Side-chain swaps in an antibody against a fungal cyclin-like protein

The target is a cyclin-like domain-containing protein from Glomeromycetes.

Target sequence (residues written without a prefix): MSCSVIRGDNVLGGDALMSFTAGSCDSVLKCSRRSIGNASLPNLLQFIRDVTTRSRVSKMTMVVGLIYVDRLKKNLPSSARGDFDTPYKIFLSAILVASKYLSDHSLQNRTIADITNGLYTNKDVNTMERSFLGLLKYDLWVGSDEFDSFLEEHRIELDIDVNWTGDEKA

Starting antibody Fv (heavy chain H: and light chain L:, each numbered sequentially): VH: QVQLQQPGAELVMPGASVKLSCKASGYSFTGVSTHWVKQRPGEGLEWIGEISAGFGIINDNQKFKGKATLTVDKSSSTAYMQLSSLTSEDSAVYYCARNYNDDNEYIPLAYWGQGTSVTVSS VL: DIQMTQSPSSLSASLGGKVTITCKASQDVGDYVAWYQHKPGKGPRLLIHYANTLQPGIPSRFSGSGSGRDYSFSISNLEPVDIATYYCLQNYMLYTFGAGTKLELK

Structure prediction before any mutation:
């Protein structure tokens, strides 16, 4: 039974943000369950924890990324289909685009390739980013009202304390 | 300049399958979705579906569920659509198209192939 | 499923004249409407996207307008090269073409 071996939220001490992120990326669309011999593909929660830890992206970047994941879901019909690794690509693309939008310099395309332990090349990551932007139709602007509303809507699930600073340069 | 190359014609038997190709050049293949559009003689354009090479995400018109299967080959910059269980209703011109997706701008179906004419002989 | 109801199905107009084609969406499509010209033996050609944005290289006698569910496309100063079938497309959710409008010159 899948739950009895390892529970990501129980084993790793449960960062609510990471668990919510995994659920959000996994819920965007139905993805292939094809059994593949890809031994380097960890479970999604562990992947998100590893990437987040290694990249040191800010909590604000993660939240903006989640807002973009939500927009992607709303831009896709219920009939949309993905591949077995589409949720991983959604996560990587969301944080990459969010980090660039916020000028969070903790990420670069080469850095993401390194932190995925070669699972995705720099070319793969650049391709993911372009695909993600196209699916969002380049609708990237996030205002403080939207950011605060997202945090309040998911306050219990996220359990984080972060303040919007994306408008400071204005 | 973006170019989408399609074979001009395919003659196929009823009940068979055919795999149509769309080869892209002059623009990045992998960052942009490829779309397929059907036009029967004397009729309008009908969107079949799209496939994103970068994510592998497939969106399709429910009308073509089970009829059309979309795939990509990144190494050859070629998108494919396989039509199965062919009938006379499948005799049509099939276009491939791509979005413009660059410079912070999204433009739907900006580039088109010349179409492949599929004839299902009875 | 978003439907695009395009009117009229055919038009006949004189050189130098003006025609207007309409498309009504079954729901608000947020200005995600494009217009295409299609001539026999060629792939369709994009004229306008995002309701009113003219593509580079397309003459200014082509125009688009509208919002919400109601969109219009106009050609002024009609020329012989404008003989074609014209389609609207919504790209708000999936992609839906209108049925098309065949333009003929008298």

All structures here are computed, and every effect on binding comes from a calculated interface score rather than an experiment.

The first design, L:M93Q, was predicted to bind worse than its parent, the starting antibody. In CDR-L3, L:Met93 had lain against Asn75, Leu76 and Pro77, where a target helix gives way to a loop. Glutamine lost those contacts and only grazed Lys74. Its length is similar, but its polar amide is probably a poor partner for leucine and proline.

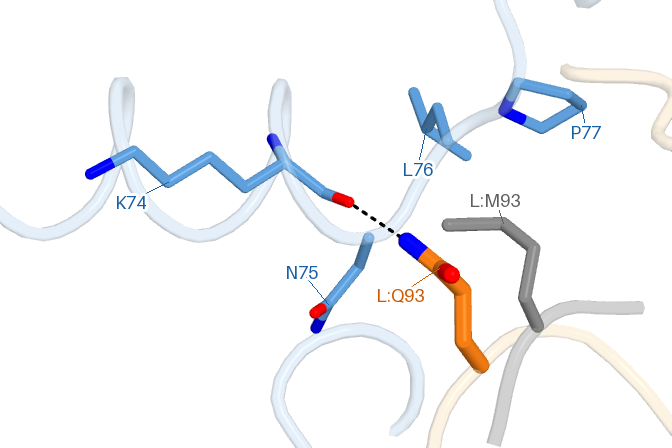
The L:M93Q swap beside Lys74, Asn75, Leu76 and Pro77, with the old side chain gray, the new one orange and target residues blue. These views use one predicted model apiece and draw its polar contacts as dashes; the text follows the consensus of the predictions, so the two can differ.

With H:D102E, predicted binding was far weaker. H:Asp102 in CDR-H3 had formed a salt bridge with Arg130, on a target helix. Glutamate keeps the charge and adds a methylene, which might have misplaced the carboxylate. However, the variant could not be positioned reliably on the target, so the cause remained uncertain.

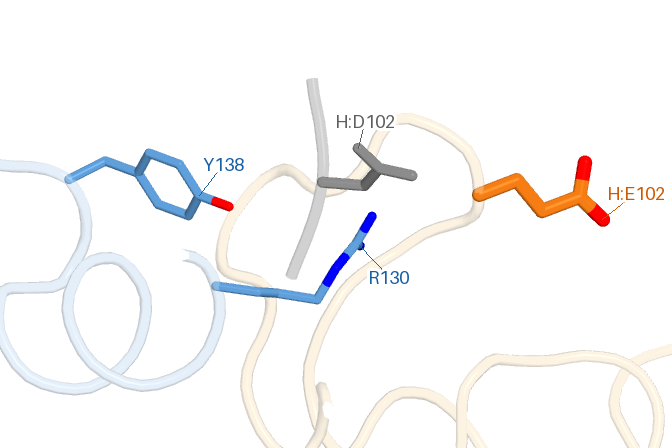
H:D102E near Arg130 and Tyr138, with the variant overlaid on the parent's pose.

The pair H:I57Q/L:L94I was far inferior by the score, and it too yielded no trustworthy binding arrangement. In the parent, H:Ile57 of CDR-H2 nestled against Leu29, Leu76 and Thr86, while L:Leu94 of CDR-L3 touched Pro77. Putting an amide among leucines looks the harsher change, but the effects of the two swaps could not be separated.

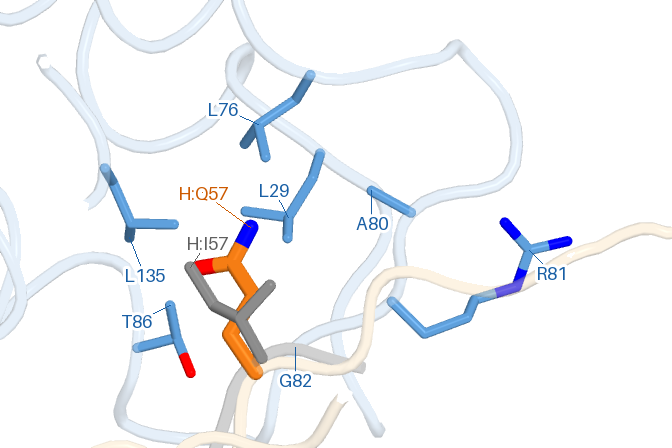
H:I57Q overlaid on the parent's pose, among Leu29, Leu76, Thr86 and neighboring target residues.

H:V32Y was predicted to stabilize the complex. The short valine in CDR-H1 had scarcely reached Arg130, whereas tyrosine both lay against it and hydrogen-bonded to it. An aromatic ring with a hydroxyl suits arginine, which offers a flat surface as well as hydrogen-bond donors. That apparently outweighed the loss of a hydrogen bond between H:Thr30 and Thr127, and this design became the parent.

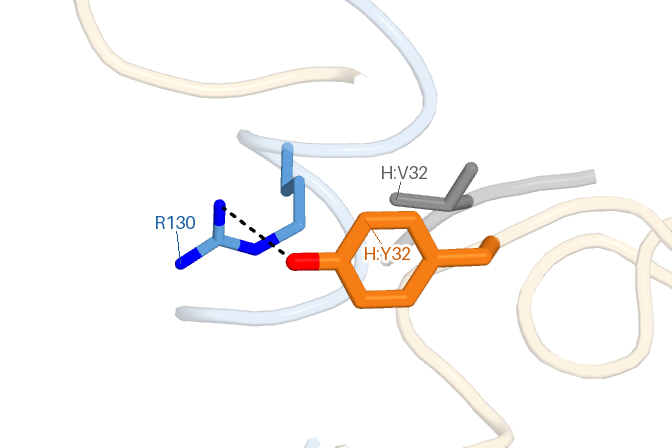
H:V32Y next to Arg130.

H:D102E was then tried on the new parent, and the modelled interaction was essentially unchanged. Glutamate kept the salt bridge to Arg130; elsewhere, the H:Gly31 backbone gained a hydrogen bond to Ser131 and H:Thr30 left Thr127. Perhaps H:Tyr32 steadied the arginine enough to accommodate either acid. A swap's predicted effect can depend on the surrounding sequence, though here there was no gain and aspartate stayed.

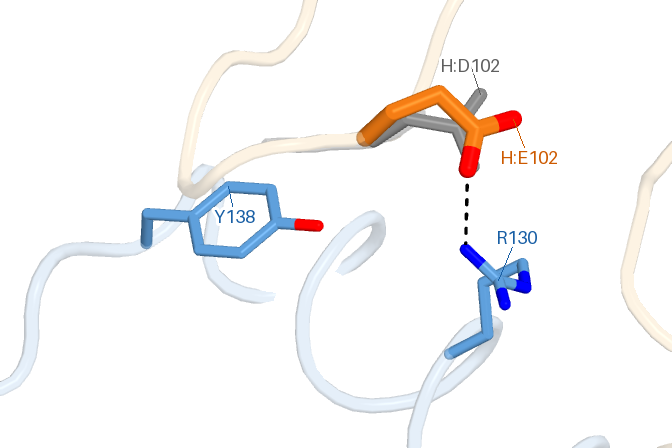
H:D102E with Arg130 and Tyr138.

The modelled interaction got weaker with L:N91D. This CDR-L3 position already hydrogen-bonded through its backbone to Lys137, in a target loop, and aspartate kept that bond while adding a salt bridge to the same lysine. The contacts alone do not explain the decline. One possibility is that stripping water from the new charge cost more than the ion pair returned.

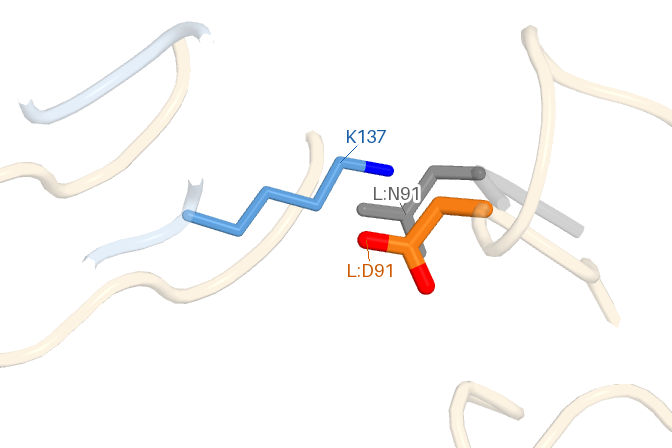
L:N91D beside Lys137.

Next came H:G54I/H:Y106F, which was superior by the score. In CDR-H2, isoleucine preserved the glycine's backbone hydrogen bond to Lys89 and added a side chain that rested on Thr127 and Met128. In CDR-H3, phenylalanine stayed against Gly134 and Lys137 but lost the tyrosine's contact with Tyr138. Nearby, H:Ser52 and the H:Gly31 backbone gained hydrogen bonds to Ser131. Covering more nonpolar helix surface is a plausible source of the gain, but neither swap was tested alone. Both were carried into the new parent.

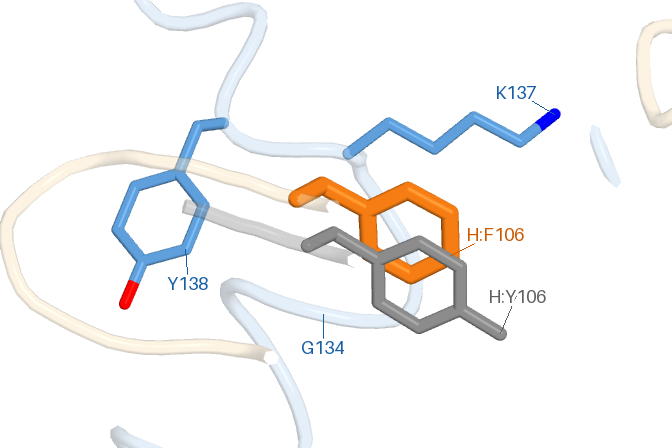
H:Y106F with Gly134, Lys137 and Tyr138.

H:G56R left predicted binding about where it was. The CDR-H2 glycine had only brushed the target loop from Arg81 to Asp83, while arginine lay along Asp83 and formed a salt bridge with it. Water competes for such charges, and a long side chain gives up freedom when held, so costs and benefits may have cancelled. Glycine was retained.

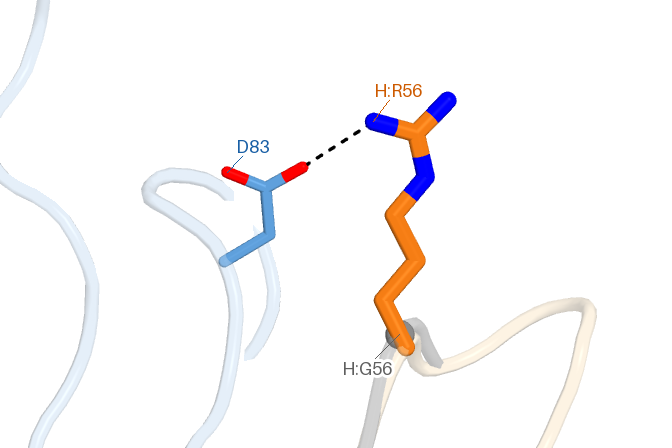
H:G56R next to Asp83.

The double swap H:S52V/H:F55I also scored level with the parent. H:Phe55 in CDR-H2 had been surrounded by the helical residues Lys89, Ile90, Ser93, Met128, Ser131, Phe132 and Leu135. The smaller isoleucine retained only Ser131 and Phe132, along with the backbone hydrogen bond to Thr86. Meanwhile, valine at H:52 traded the serine's hydrogen bond to Ser131 for contact with Leu135, H:Ile57 reached Leu76, and H:Gly56 paired its backbone with that of Asp83. These gains may have offset a less well filled pocket. Neither swap was kept.

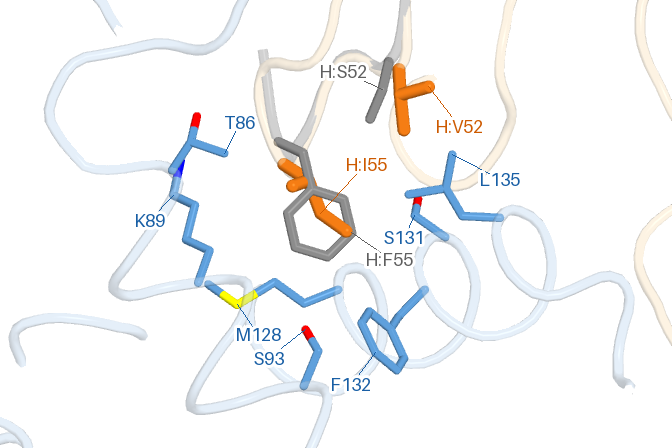
H:S52V/H:F55I among Thr86, Lys89, Ser93, Met128, Ser131, Phe132 and Leu135.

H:I57T was predicted to destabilize the complex greatly, and no dependable pose emerged. The parent's isoleucine had touched Leu29 and Thr86. Threonine is branched in the same way, but is shorter and carries a hydroxyl. This time the position was changed alone, and together with the earlier glutamine design the result suggested that the site needs nonpolar bulk.

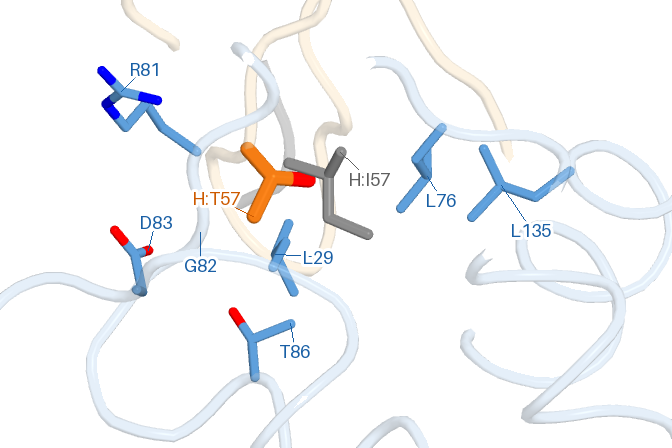
H:I57T overlaid on the parent's pose, near Leu29, Leu76, Thr86 and Leu135.

For H:N101H, the score showed no real difference. The CDR-H3 asparagine had hydrogen-bonded to Arg130 and Tyr138 and touched Gly134. Histidine kept the bond to the Arg130 backbone and lost those made through its own backbone, while lying against Arg130, Gly134 and Tyr138. Exchanging polar contacts for ring packing seemed an even trade, and the parent stood.

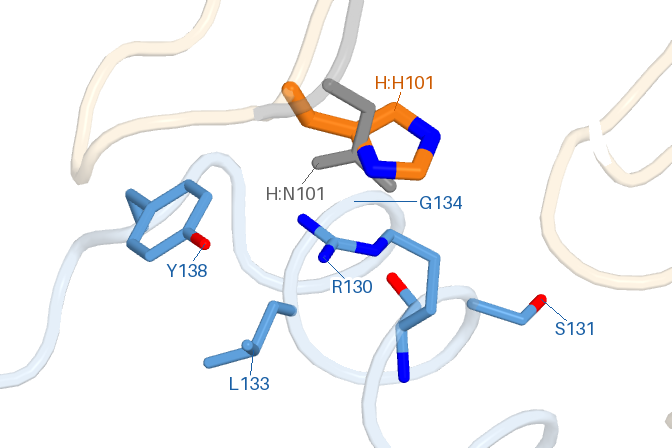
H:N101H among Arg130, Ser131, Leu133, Gly134 and Tyr138.

H:N104M was predicted to bind about as well as the parent. Asparagine and methionine at this CDR-H3 position both leaned on Tyr138. Methionine often suits an aromatic neighbor, but it found no additional partner, which may be why its greater hydrophobicity earned nothing. It was not carried forward.

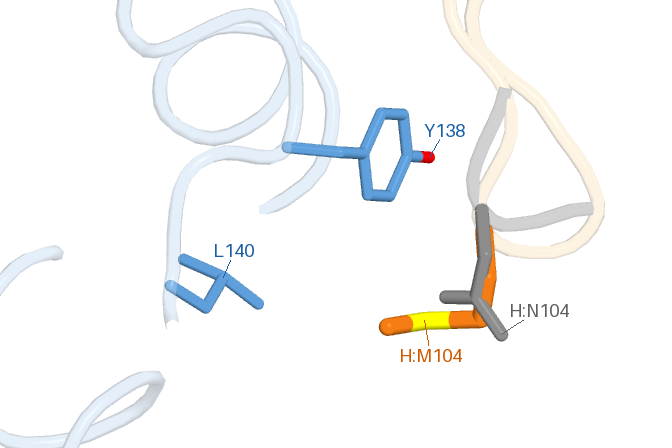
H:N104M near Tyr138 and Leu140.

Predicted binding became much weaker with H:Y32L/H:E105D. Leucine gave up the tyrosine's packing and hydrogen bond with Arg130 and only skimmed Gly134. At H:105 in CDR-H3, either acid made little contact with Tyr138. The losses spread further: the H:Asp102 salt bridge to Arg130 disappeared, as did the H:Asn101 backbone bond to Tyr138 and the packing of H:Asn104 on that ring. This fits the idea that H:Tyr32 organizes the area around Arg130, although the shorter acid could also have disturbed CDR-H3.

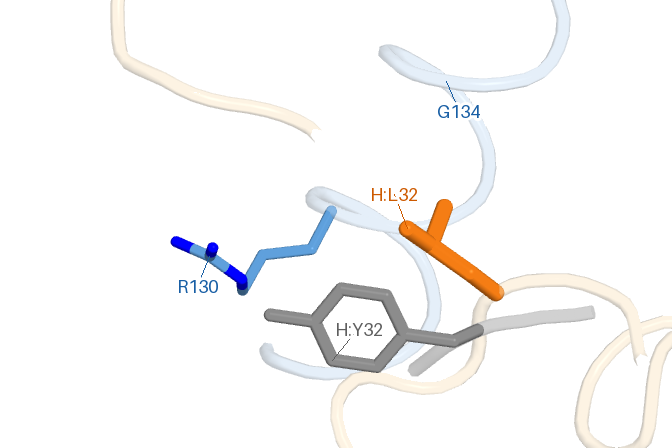
H:Y32L with Arg130 and Gly134.

With H:S52L, the modelled interaction got stronger. Leucine surrendered the serine's hydrogen bond to Ser131 and instead fitted against both Ser131 and Leu135. H:Phe106 also reached Tyr138, and the hydrogen bonds of H:Gly31 and H:Asn101 rearranged. Covering the nonpolar Leu135 was probably worth more than the lost bond. Valine had touched Leu135 too, but any benefit may have been masked by its accompanying swap. The leucine design became the parent.

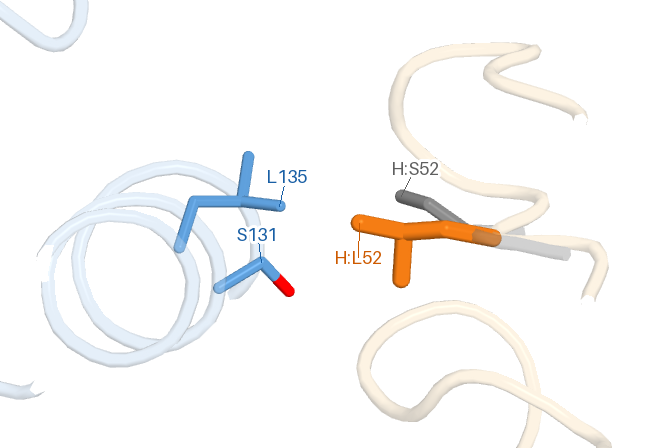
H:S52L beside Ser131 and Leu135.

H:F55Y/H:G56K was predicted to bind worse. Tyrosine kept much of the phenylalanine's packing and added hydrogen bonds to Ser93 and the Met128 backbone, but lost contact with Ile90. Where glycine had barely met the target, lysine formed salt bridges with Asp83 and Asp85, yet also came close to the positively charged Lys89. Burial of the hydroxyl, charge repulsion or both could account for the result. The parent was kept.

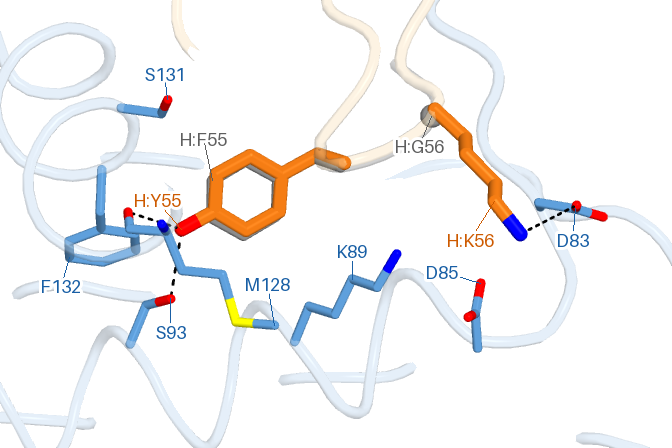
H:F55Y/H:G56K with Asp83, Asp85, Lys89, Ser93, Met128, Ser131 and Phe132.

The best design overall therefore carried H:V32Y/H:S52L/H:G54I/H:Y106F. It was predicted to bind far better than the starting antibody, and its interface was modelled with confidence.

Final sequence: VH: QVQLQQPGAELVMPGASVKLSCKASGYSFTGYSTHWVKQRPGEGLEWIGEILAIFGIINDNQKFKGKATLTVDKSSSTAYMQLSSLTSEDSAVYYCARNYNDDNEFIPLAYWGQGTSVTVSS VL: DIQMTQSPSSLSASLGGKVTITCKASQDVGDYVAWYQHKPGKGPRLLIHYANTLQPGIPSRFSGSGSGRDYSFSISNLEPVDIATYYCLQNYMLYTFGAGTKLELK

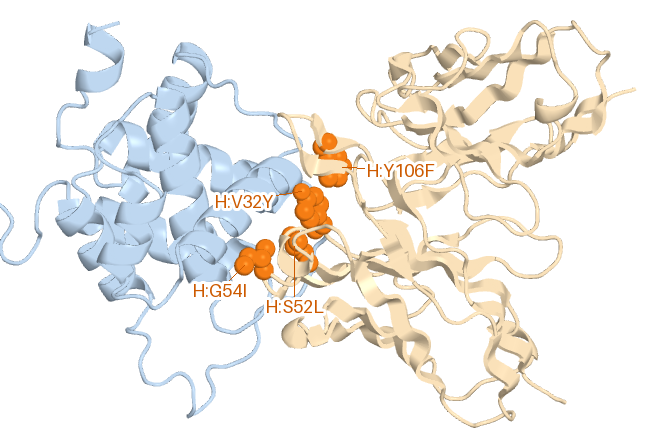
The whole final complex, with the target pale blue, the binder pale orange and side chains that differ from the start shown as orange spheres.

Against this target, the predictions favor a hydrophobic CDR-H2. H:Phe55 fills the site between the helices bearing Lys89 and Phe132, with leucine at H:52 covering Leu135 and isoleucine at H:57 meeting Leu29 and Thr86. Isoleucine at H:54 adds contact with Thr127 and Met128, though it was only tested alongside H:Phe106. Backbone hydrogen bonds from this loop to Arg81, Thr86 and Lys89 accompany the packing.

Around Arg130, the predictions favor tyrosine at H:32 and an acid at H:102, with aspartate the safer choice. Near Gly134, Lys137 and Tyr138, the interface uses an aromatic ring at H:106, while H:101 accepts asparagine or histidine and H:104 accepts asparagine or methionine. On the light chain, methionine is preferred to glutamine at L:93, beside Leu76 and Pro77.

The models argue against polar replacements at H:57 and L:93, and suggest avoiding a return to an aliphatic side chain at H:32. They also give no reason to add charges merely because a partner is within reach: none of the designs with new salt bridges to Asp83, Asp85 or Lys137 improved predicted binding.